Biochemist: The surface this nanobody covers is largely helical, a mix of hydrophobic and acidic side chains on a DUF7344 domain-containing protein from Haloprofundus.

The target is: MAQKSNTEAVTTSRLLSSQRRVHALLALREAEAAMTLPVLVYETALREVDSPSDVTEDHLERVEITLRHVHLPKLAEFEVIRHDPDDERVSLTDDVETLESIIEAVF

The starting nanobody, numbered sequentially along its chain, is: QVQLQESGGGLVQAGGSLRLSCAASERLPPGYVVGWFRQGPGKEREFAAAIFWFLGTTYYADSVKGRFTISRDNDKNTVYLQMNSLKPDDTAVYYCAAEKIRISLNVDEPEEYDYWGQGTQVTVSS

Here is the predicted structure of the unmutated complex.
Amino acid sequence: MAQKSNTEAVTTSRLLSSQRRVHALLALREAEAAMTLPVLVYETALREVDSPSDVTEDHLERVEITLRHVHLPKLAEFEVIRHDPDDERVSLTDDVETLESIIEAVF
Amino acid sequence: QVQLQESGGGLVQAGGSLRLSCAASERLPPGYVVGWFRQGPGKEREFAAAIFWFLGTTYYADSVKGRFTISRDNDKNTVYLQMNSLKPDDTAVYYCAAEKIRISLNVDEPEEYDYWGQGTQVTVSS
């Protein structure tokens, strides 16, 4: 019981250690459905600025690169998301209830 | 307000090619998607292709996949639809549409788009 709870807390802490990864997770939760990678990239970038006009092409490129190569692979490895590269859609898995509660507590 | 103008329509023989253009009245911000839709005689408006402005990622209806190519030119603020191997069933008024990306966007649904051009007629004869 305590060991399992500590392991879940460590895993959650790792997944929430990147603000960009947290923003991507929150966008996916708000959608309540799968979204295309371009939409996820834009929605993640939007959450990193004060105004939509502050979203630049360089910002979007950085978000896309890190989502594609760092954050989505890590989230998929821990089975938090499904990412089908063939249809370029991303969604939360059904098993994220505990992680979702922790994400809400942080924000 | 964004205004869209299509051009490049016309009459073409089956097997032929046309390139449609969609010029926007002002530079589109990075957070926009541009789509091509078409409406054939007696049919509802249907999705043909879309491009996400900043990434260049493209989506196609199954009926045009492999024959149509959507692309963009940022300097001219213009989206193109290259249509090859045209069939009589491709006869339609082709509409360009644009919309701001939002979290629940369905790129292939015409109701998702607020900005529309006036349309350009494409007629494919046998």

Structural biologist: The binder's CDR2 lies over target P38, while CDR3 reaches target V39, Y42 and E43. All structures and outcomes here are computed rather than measured.

Biochemist: The first candidate makes two binder replacements, L55R and I101L. L55 touches target P38 and E64; I101 touches target V39 and Y42. What happens?

Structural biologist: It ranks lower than the start. No reliable pose emerges, and neither replacement can be singled out.

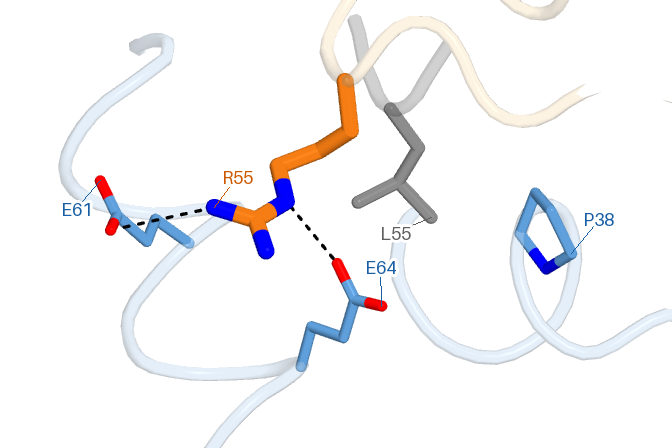
L55R, old side chain gray and new orange, with target P38, E61 and E64 in blue. Only one of the repeated predictions is pictured each time, with dashes for its possible hydrogen bonds; the discussion ignores those that don't recur across predictions.

Biochemist: What about F52M with I101Y? Both original residues rest on target V39, F52 also on P38 and I101 on Y42.

Structural biologist: That underperforms badly in silico, leaving the binder's placement uncertain. This hydrophobic patch may be particular about shape.

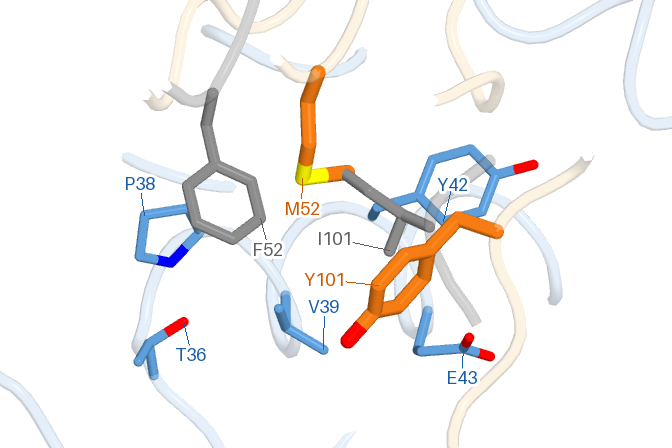
F52M and I101Y beside target P38, V39 and Y42.

Biochemist: And E109D with E112Q, where CDR3 makes no lasting contact?

Structural biologist: The ranking hardly moves, probably because both positions remain off the interface.

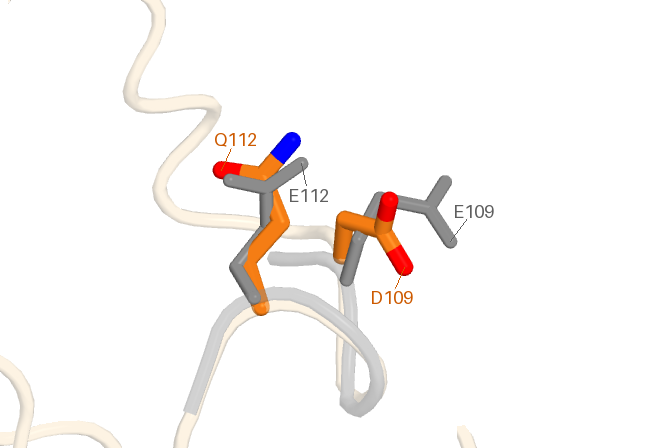
E109D and E112Q, with no target residue nearby.

Biochemist: F54V with I101V? F54 grazes target L60 and E61, while I101 meets V39 and Y42.

Structural biologist: It ranks about level, so the start stays the running best. V54 lies against target E57 and L60, and V101 keeps both partners, suggesting a smaller branched residue suffices there.

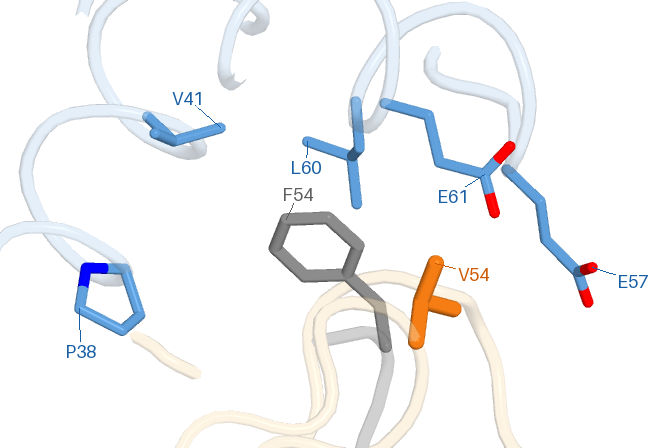
F54V near target E57, L60 and E61.

Biochemist: How about F52S and Y59H? F52 covers target P38 and V39, and Y59 leans on target T36.

Structural biologist: This candidate ranks far lower, with no dependable placement. Serine presumably cannot cover the patch as phenylalanine does, though the histidine may contribute.

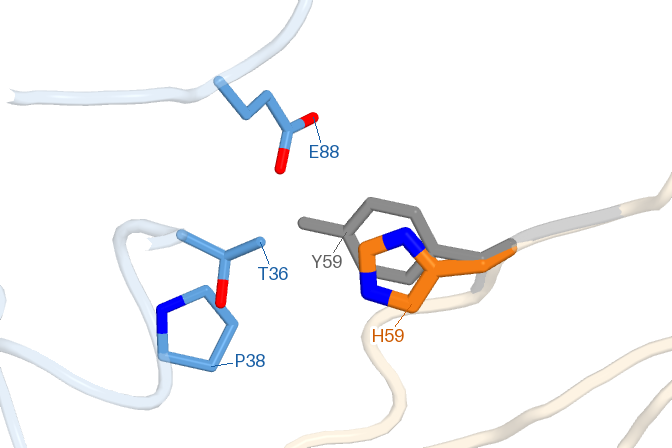
Y59H, laid onto the earlier design's pose, near target T36, P38 and E88.

Biochemist: Suppose F54W enlarges the ring brushing target L60 and E61, while L55G removes the leucine from target P38 and E64?

Structural biologist: The pair ranks worse. W54 reaches target V41, E57, L60 and E64, but G55 holds nothing steadily. The larger ring may fit awkwardly despite its extra contacts.

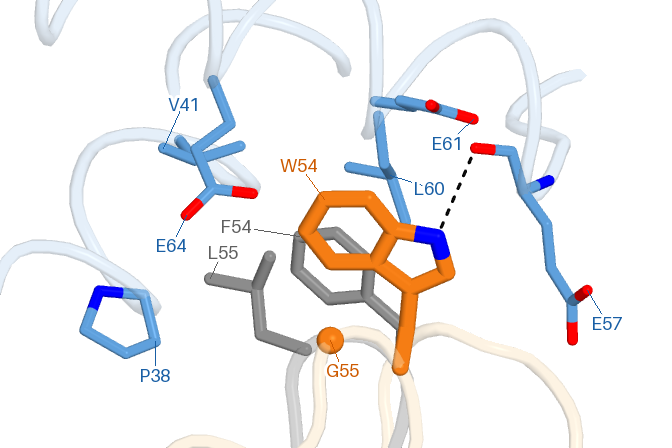
F54W and L55G near target P38, V41, E57, L60 and E64.

Biochemist: What of S104N with E112Q? Neither original residue consistently touches the target.

Structural biologist: That ranks higher and becomes the running best. N104 rests on target E32 and hydrogen-bonds to its backbone, while Q112 stays unengaged. The new hold on a target loop is the likelier cause, though it is not isolated.

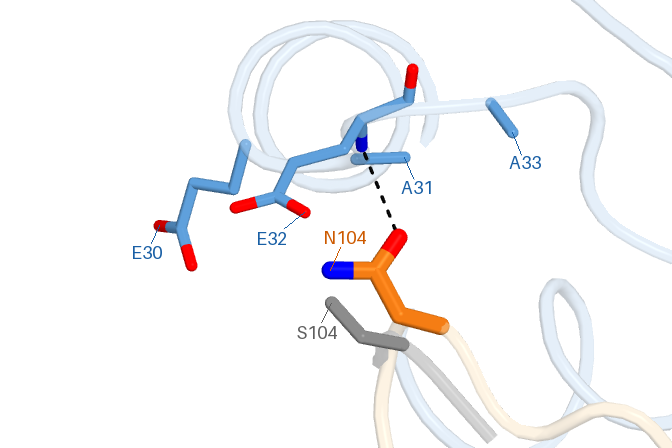
S104N beside target A31, E32 and A33.

Biochemist: And L55R with Y59R? L55 now contacts target P38, V41 and E64, and Y59 contacts target T36.

Structural biologist: They are computed to be unfavorable. R55 forms a salt bridge with target E64 but leaves P38 and V41, and R59 sits near target R89. Lost packing and repulsion between positive charges may outweigh the bridge.

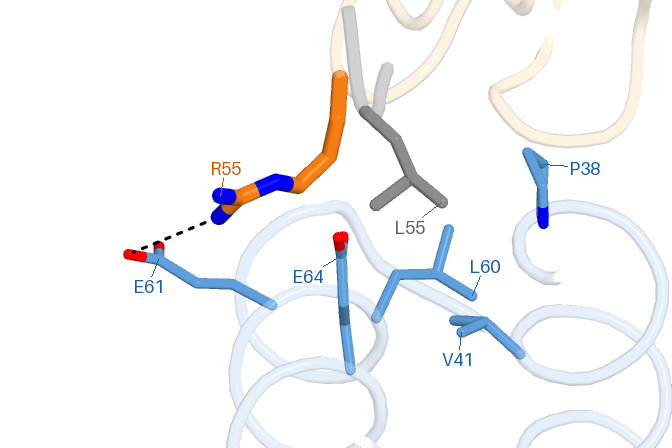
L55R near target P38, V41 and E64.

Biochemist: Take L55G with V107Y. The leucine has those same partners, and V107 has no regular one. How does that fare?

Structural biologist: It outperforms the running best in silico, and both replacements carry forward. Y107 lies on target T36, while G55 only skims target E57. Binder P30 gains target L60, and binder Y59 gains target P38. Tyrosine's reach probably helps, and glycine may let CDR2 settle differently.

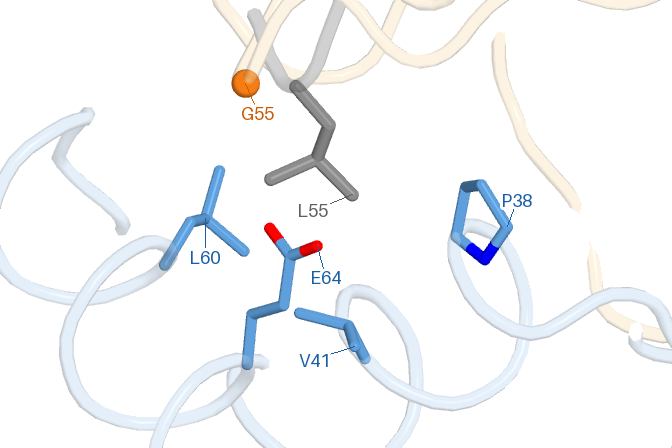
L55G near target P38, V41, L60 and E64.

Biochemist: K100V and R102V? K100 grazes target Y42, and R102 grazes target V39 and E43.

Structural biologist: The candidate ranks lower. V100 loses its faint contact, V102 keeps its own, and binder L105 gains target V39. Those contacts explain little; perhaps losing positive charge is costly near an acidic surface.

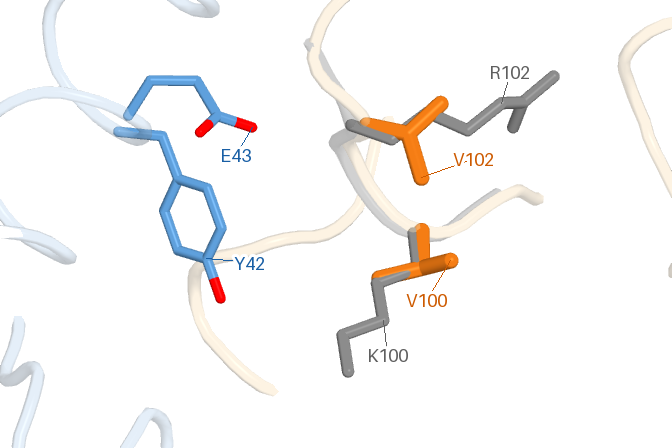
K100V and R102V beside target Y42 and E43.

Biochemist: What about G55Y with I103H? G55 skims target E57. I103 sits against target A27, E30, A31 and E43, with a backbone hydrogen bond to E43.

Structural biologist: That ranks far worse. Y55 meets target P38, V41 and L60 and hydrogen-bonds to the P38 backbone, but binder F54 loses P38 and V41. H103 keeps the backbone bond while trading target A27 and E30 for M35. Tyrosine may crowd its neighbor, and histidine may suit the alanine-lined site poorly.

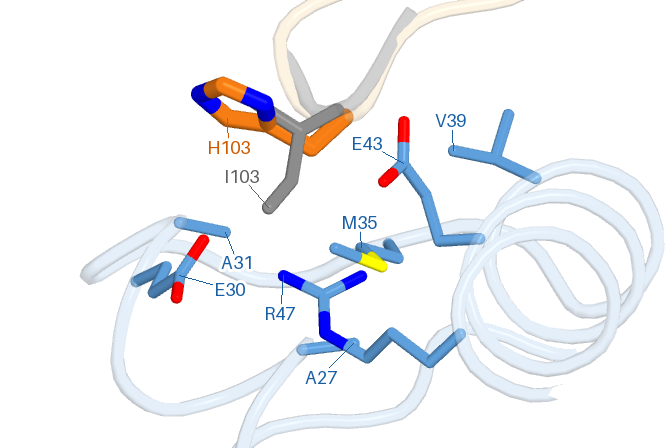
I103H among target A27, E30, A31, M35 and E43.

Biochemist: P29G with E99M, two positions lacking any persistent target contact?

Structural biologist: The ranking is essentially unchanged, and neither is kept. Both new residues stay off the target, which probably explains it.

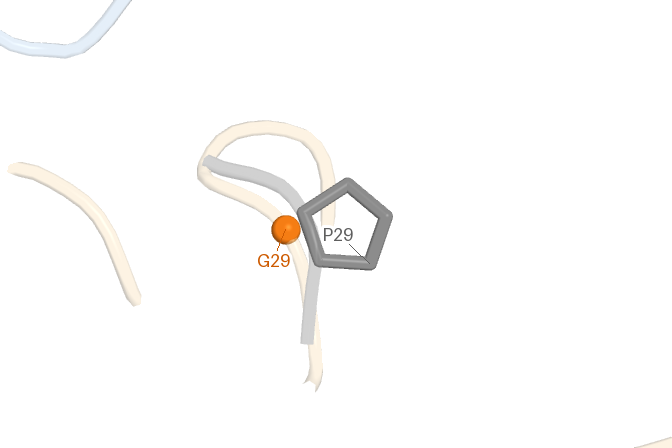
P29G, with no target residue close by.

Biochemist: And F52E with F54W? F52 covers target P38 and V39, and F54 now lies on target P38, V41 and L60.

Structural biologist: The combination is computed to be strongly unfavorable, and its pose is unresolved. A negative charge on a hydrophobic patch is a plausible cause, as is tryptophan's bulk.

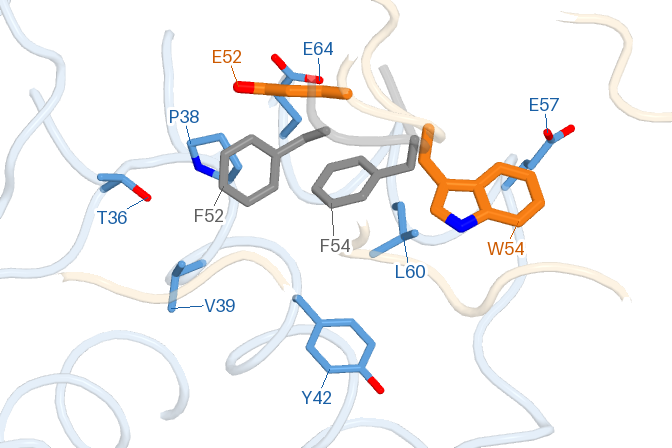
F52E and F54W near target P38, V39 and L60.

Biochemist: How do Y59D and N104I fare? Y59 touches target T36 and P38, and N104 hydrogen-bonds to the backbone of target E32.

Structural biologist: They rank much lower, without a trustworthy pose. Isoleucine's side chain cannot make that hydrogen bond, and aspartate puts negative charge near an acidic target, so either could be responsible.

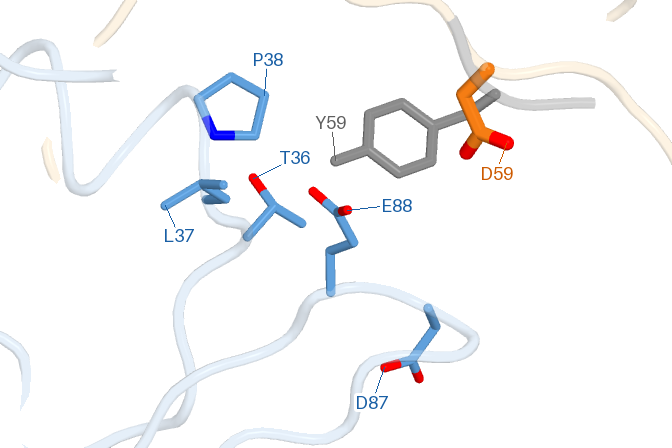
Y59D near target T36, P38, D87 and E88.

Biochemist: T57Y with I103V? T57 touches target P38, and I103 still meets target A27, E30, A31 and E43.

Structural biologist: This one ranks better and takes over as the running best. Y57 spans target L37, P38 and E64, hydrogen-bonding to E64. V103 gives up target A27 but keeps the rest, backbone bond included. Binder F54 gains target Y42, while binder Y59 leaves target T36. Tyrosine's ring and hydroxyl seem well matched to this mixed surface.

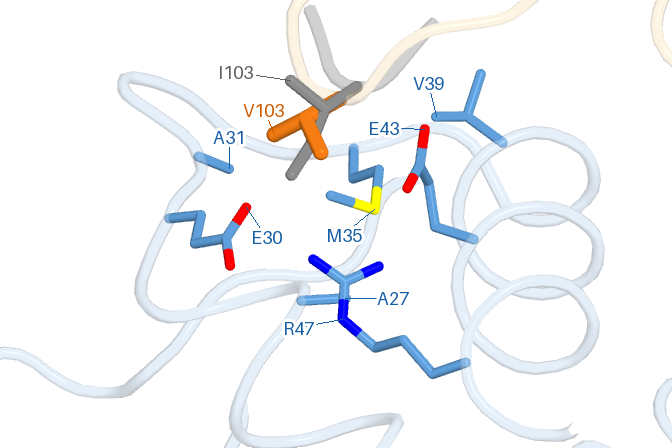
I103V among target A27, E30, A31 and E43.

Biochemist: What about V103Y and L105V? V103 contacts target E30, A31 and E43, and L105 rests on target V39.

Structural biologist: In silico, they underperform by a wide margin. Y103 hydrogen-bonds to target E30 and reaches M35, but the backbone bond to E43 is gone. V105 loses V39, and a salt bridge between binder R72 and target E57 disappears. The ring may displace CDR3, and valine may be too short at 105.

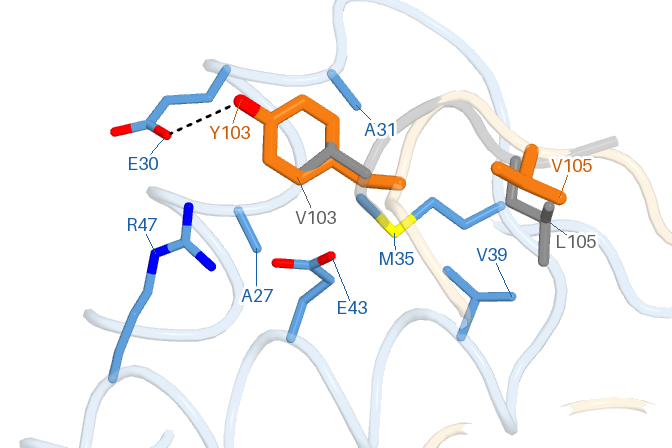
V103Y and L105V near target E30, M35, V39 and E43.

Biochemist: And Y57T with Y107V? Y57 lies across target L37, P38 and E64, and Y107 on target T36.

Structural biologist: Restoring those starting residues ranks lower. T57 retains only P38, V107 disengages, and binder Y59 loses target P38. That suggests at least one of the tyrosines matters, without separating them.

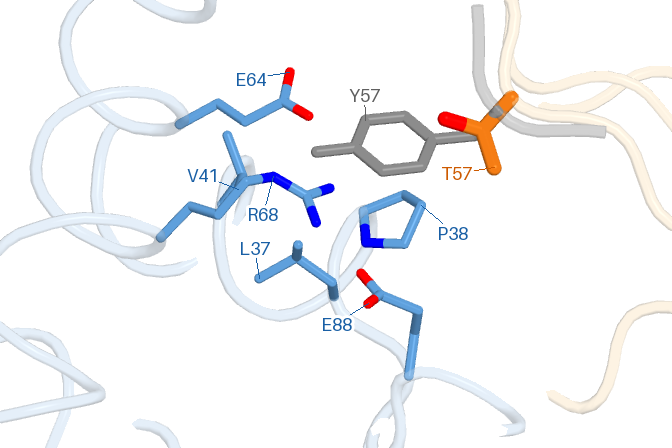
Y57T near target L37, P38 and E64.

Biochemist: Y57L with I101Y? Y57 has those same contacts, including its hydrogen bond to target E64, and I101 meets target V39 and Y42.

Structural biologist: It ranks far worse, and no convincing pose remains. Both candidates containing I101Y fare this way, hinting that the ring is too large there, though each carries another replacement.

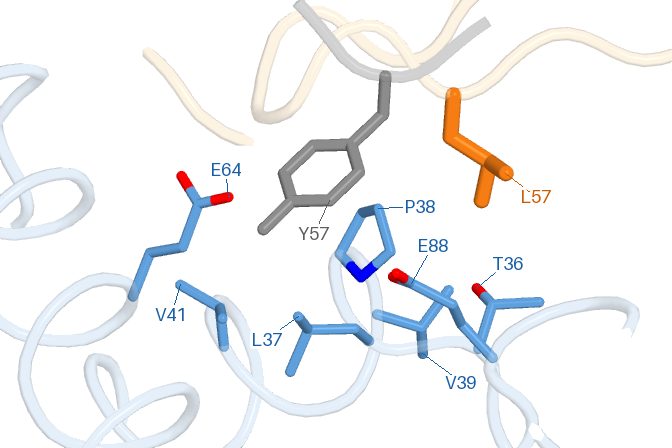
Y57L near target L37, P38 and E64.

Biochemist: Which design comes out best overall?

Structural biologist: The one carrying L55G, T57Y, I103V, S104N, V107Y and E112Q. It ranks far higher than the start, and its interface is predicted with confidence.

Its sequence is: QVQLQESGGGLVQAGGSLRLSCAASERLPPGYVVGWFRQGPGKEREFAAAIFWFGGYTYYADSVKGRFTISRDNDKNTVYLQMNSLKPDDTAVYYCAAEKIRVNLNYDEPEQYDYWGQGTQVTVSS

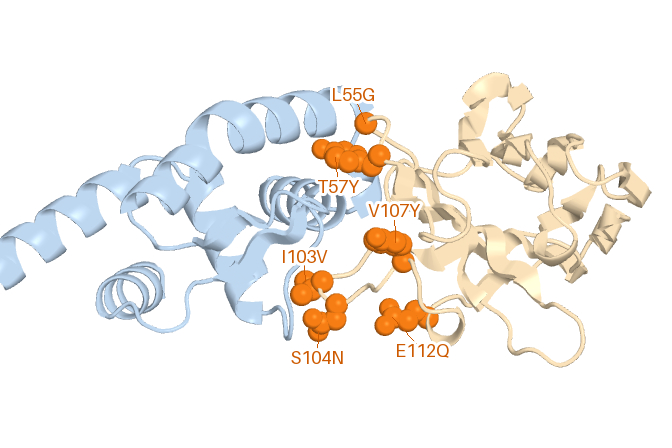
The final complex, target pale blue and binder pale orange, with side chains that differ from the start as orange spheres.

Biochemist: So what does this target want from a binder?

Structural biologist: The predictions favor aromatic cover around target P38, supplied by binder F52, F54, Y57 and Y59, with Y57 also hydrogen-bonding to target E64 and Y107 reaching target T36. They favor aliphatic side chains in CDR3: isoleucine or valine at 101 against target V39 and Y42, leucine at 105, and valine or isoleucine at 103, preserving the backbone bond to target E43. Polar links complete the modelled interface, from binder N104 to the backbone of target E32 and from binder R72 to target E57.

Replacements come in pairs here, so the cautions are inferences. The predictions disfavor candidates that replace binder F52, put rings at 101 or 103, place charge at 59, or remove the positive charges at 100 and 102. They also disfavor those with tryptophan at 54, or with arginine or tyrosine at 55, even where these make new contacts.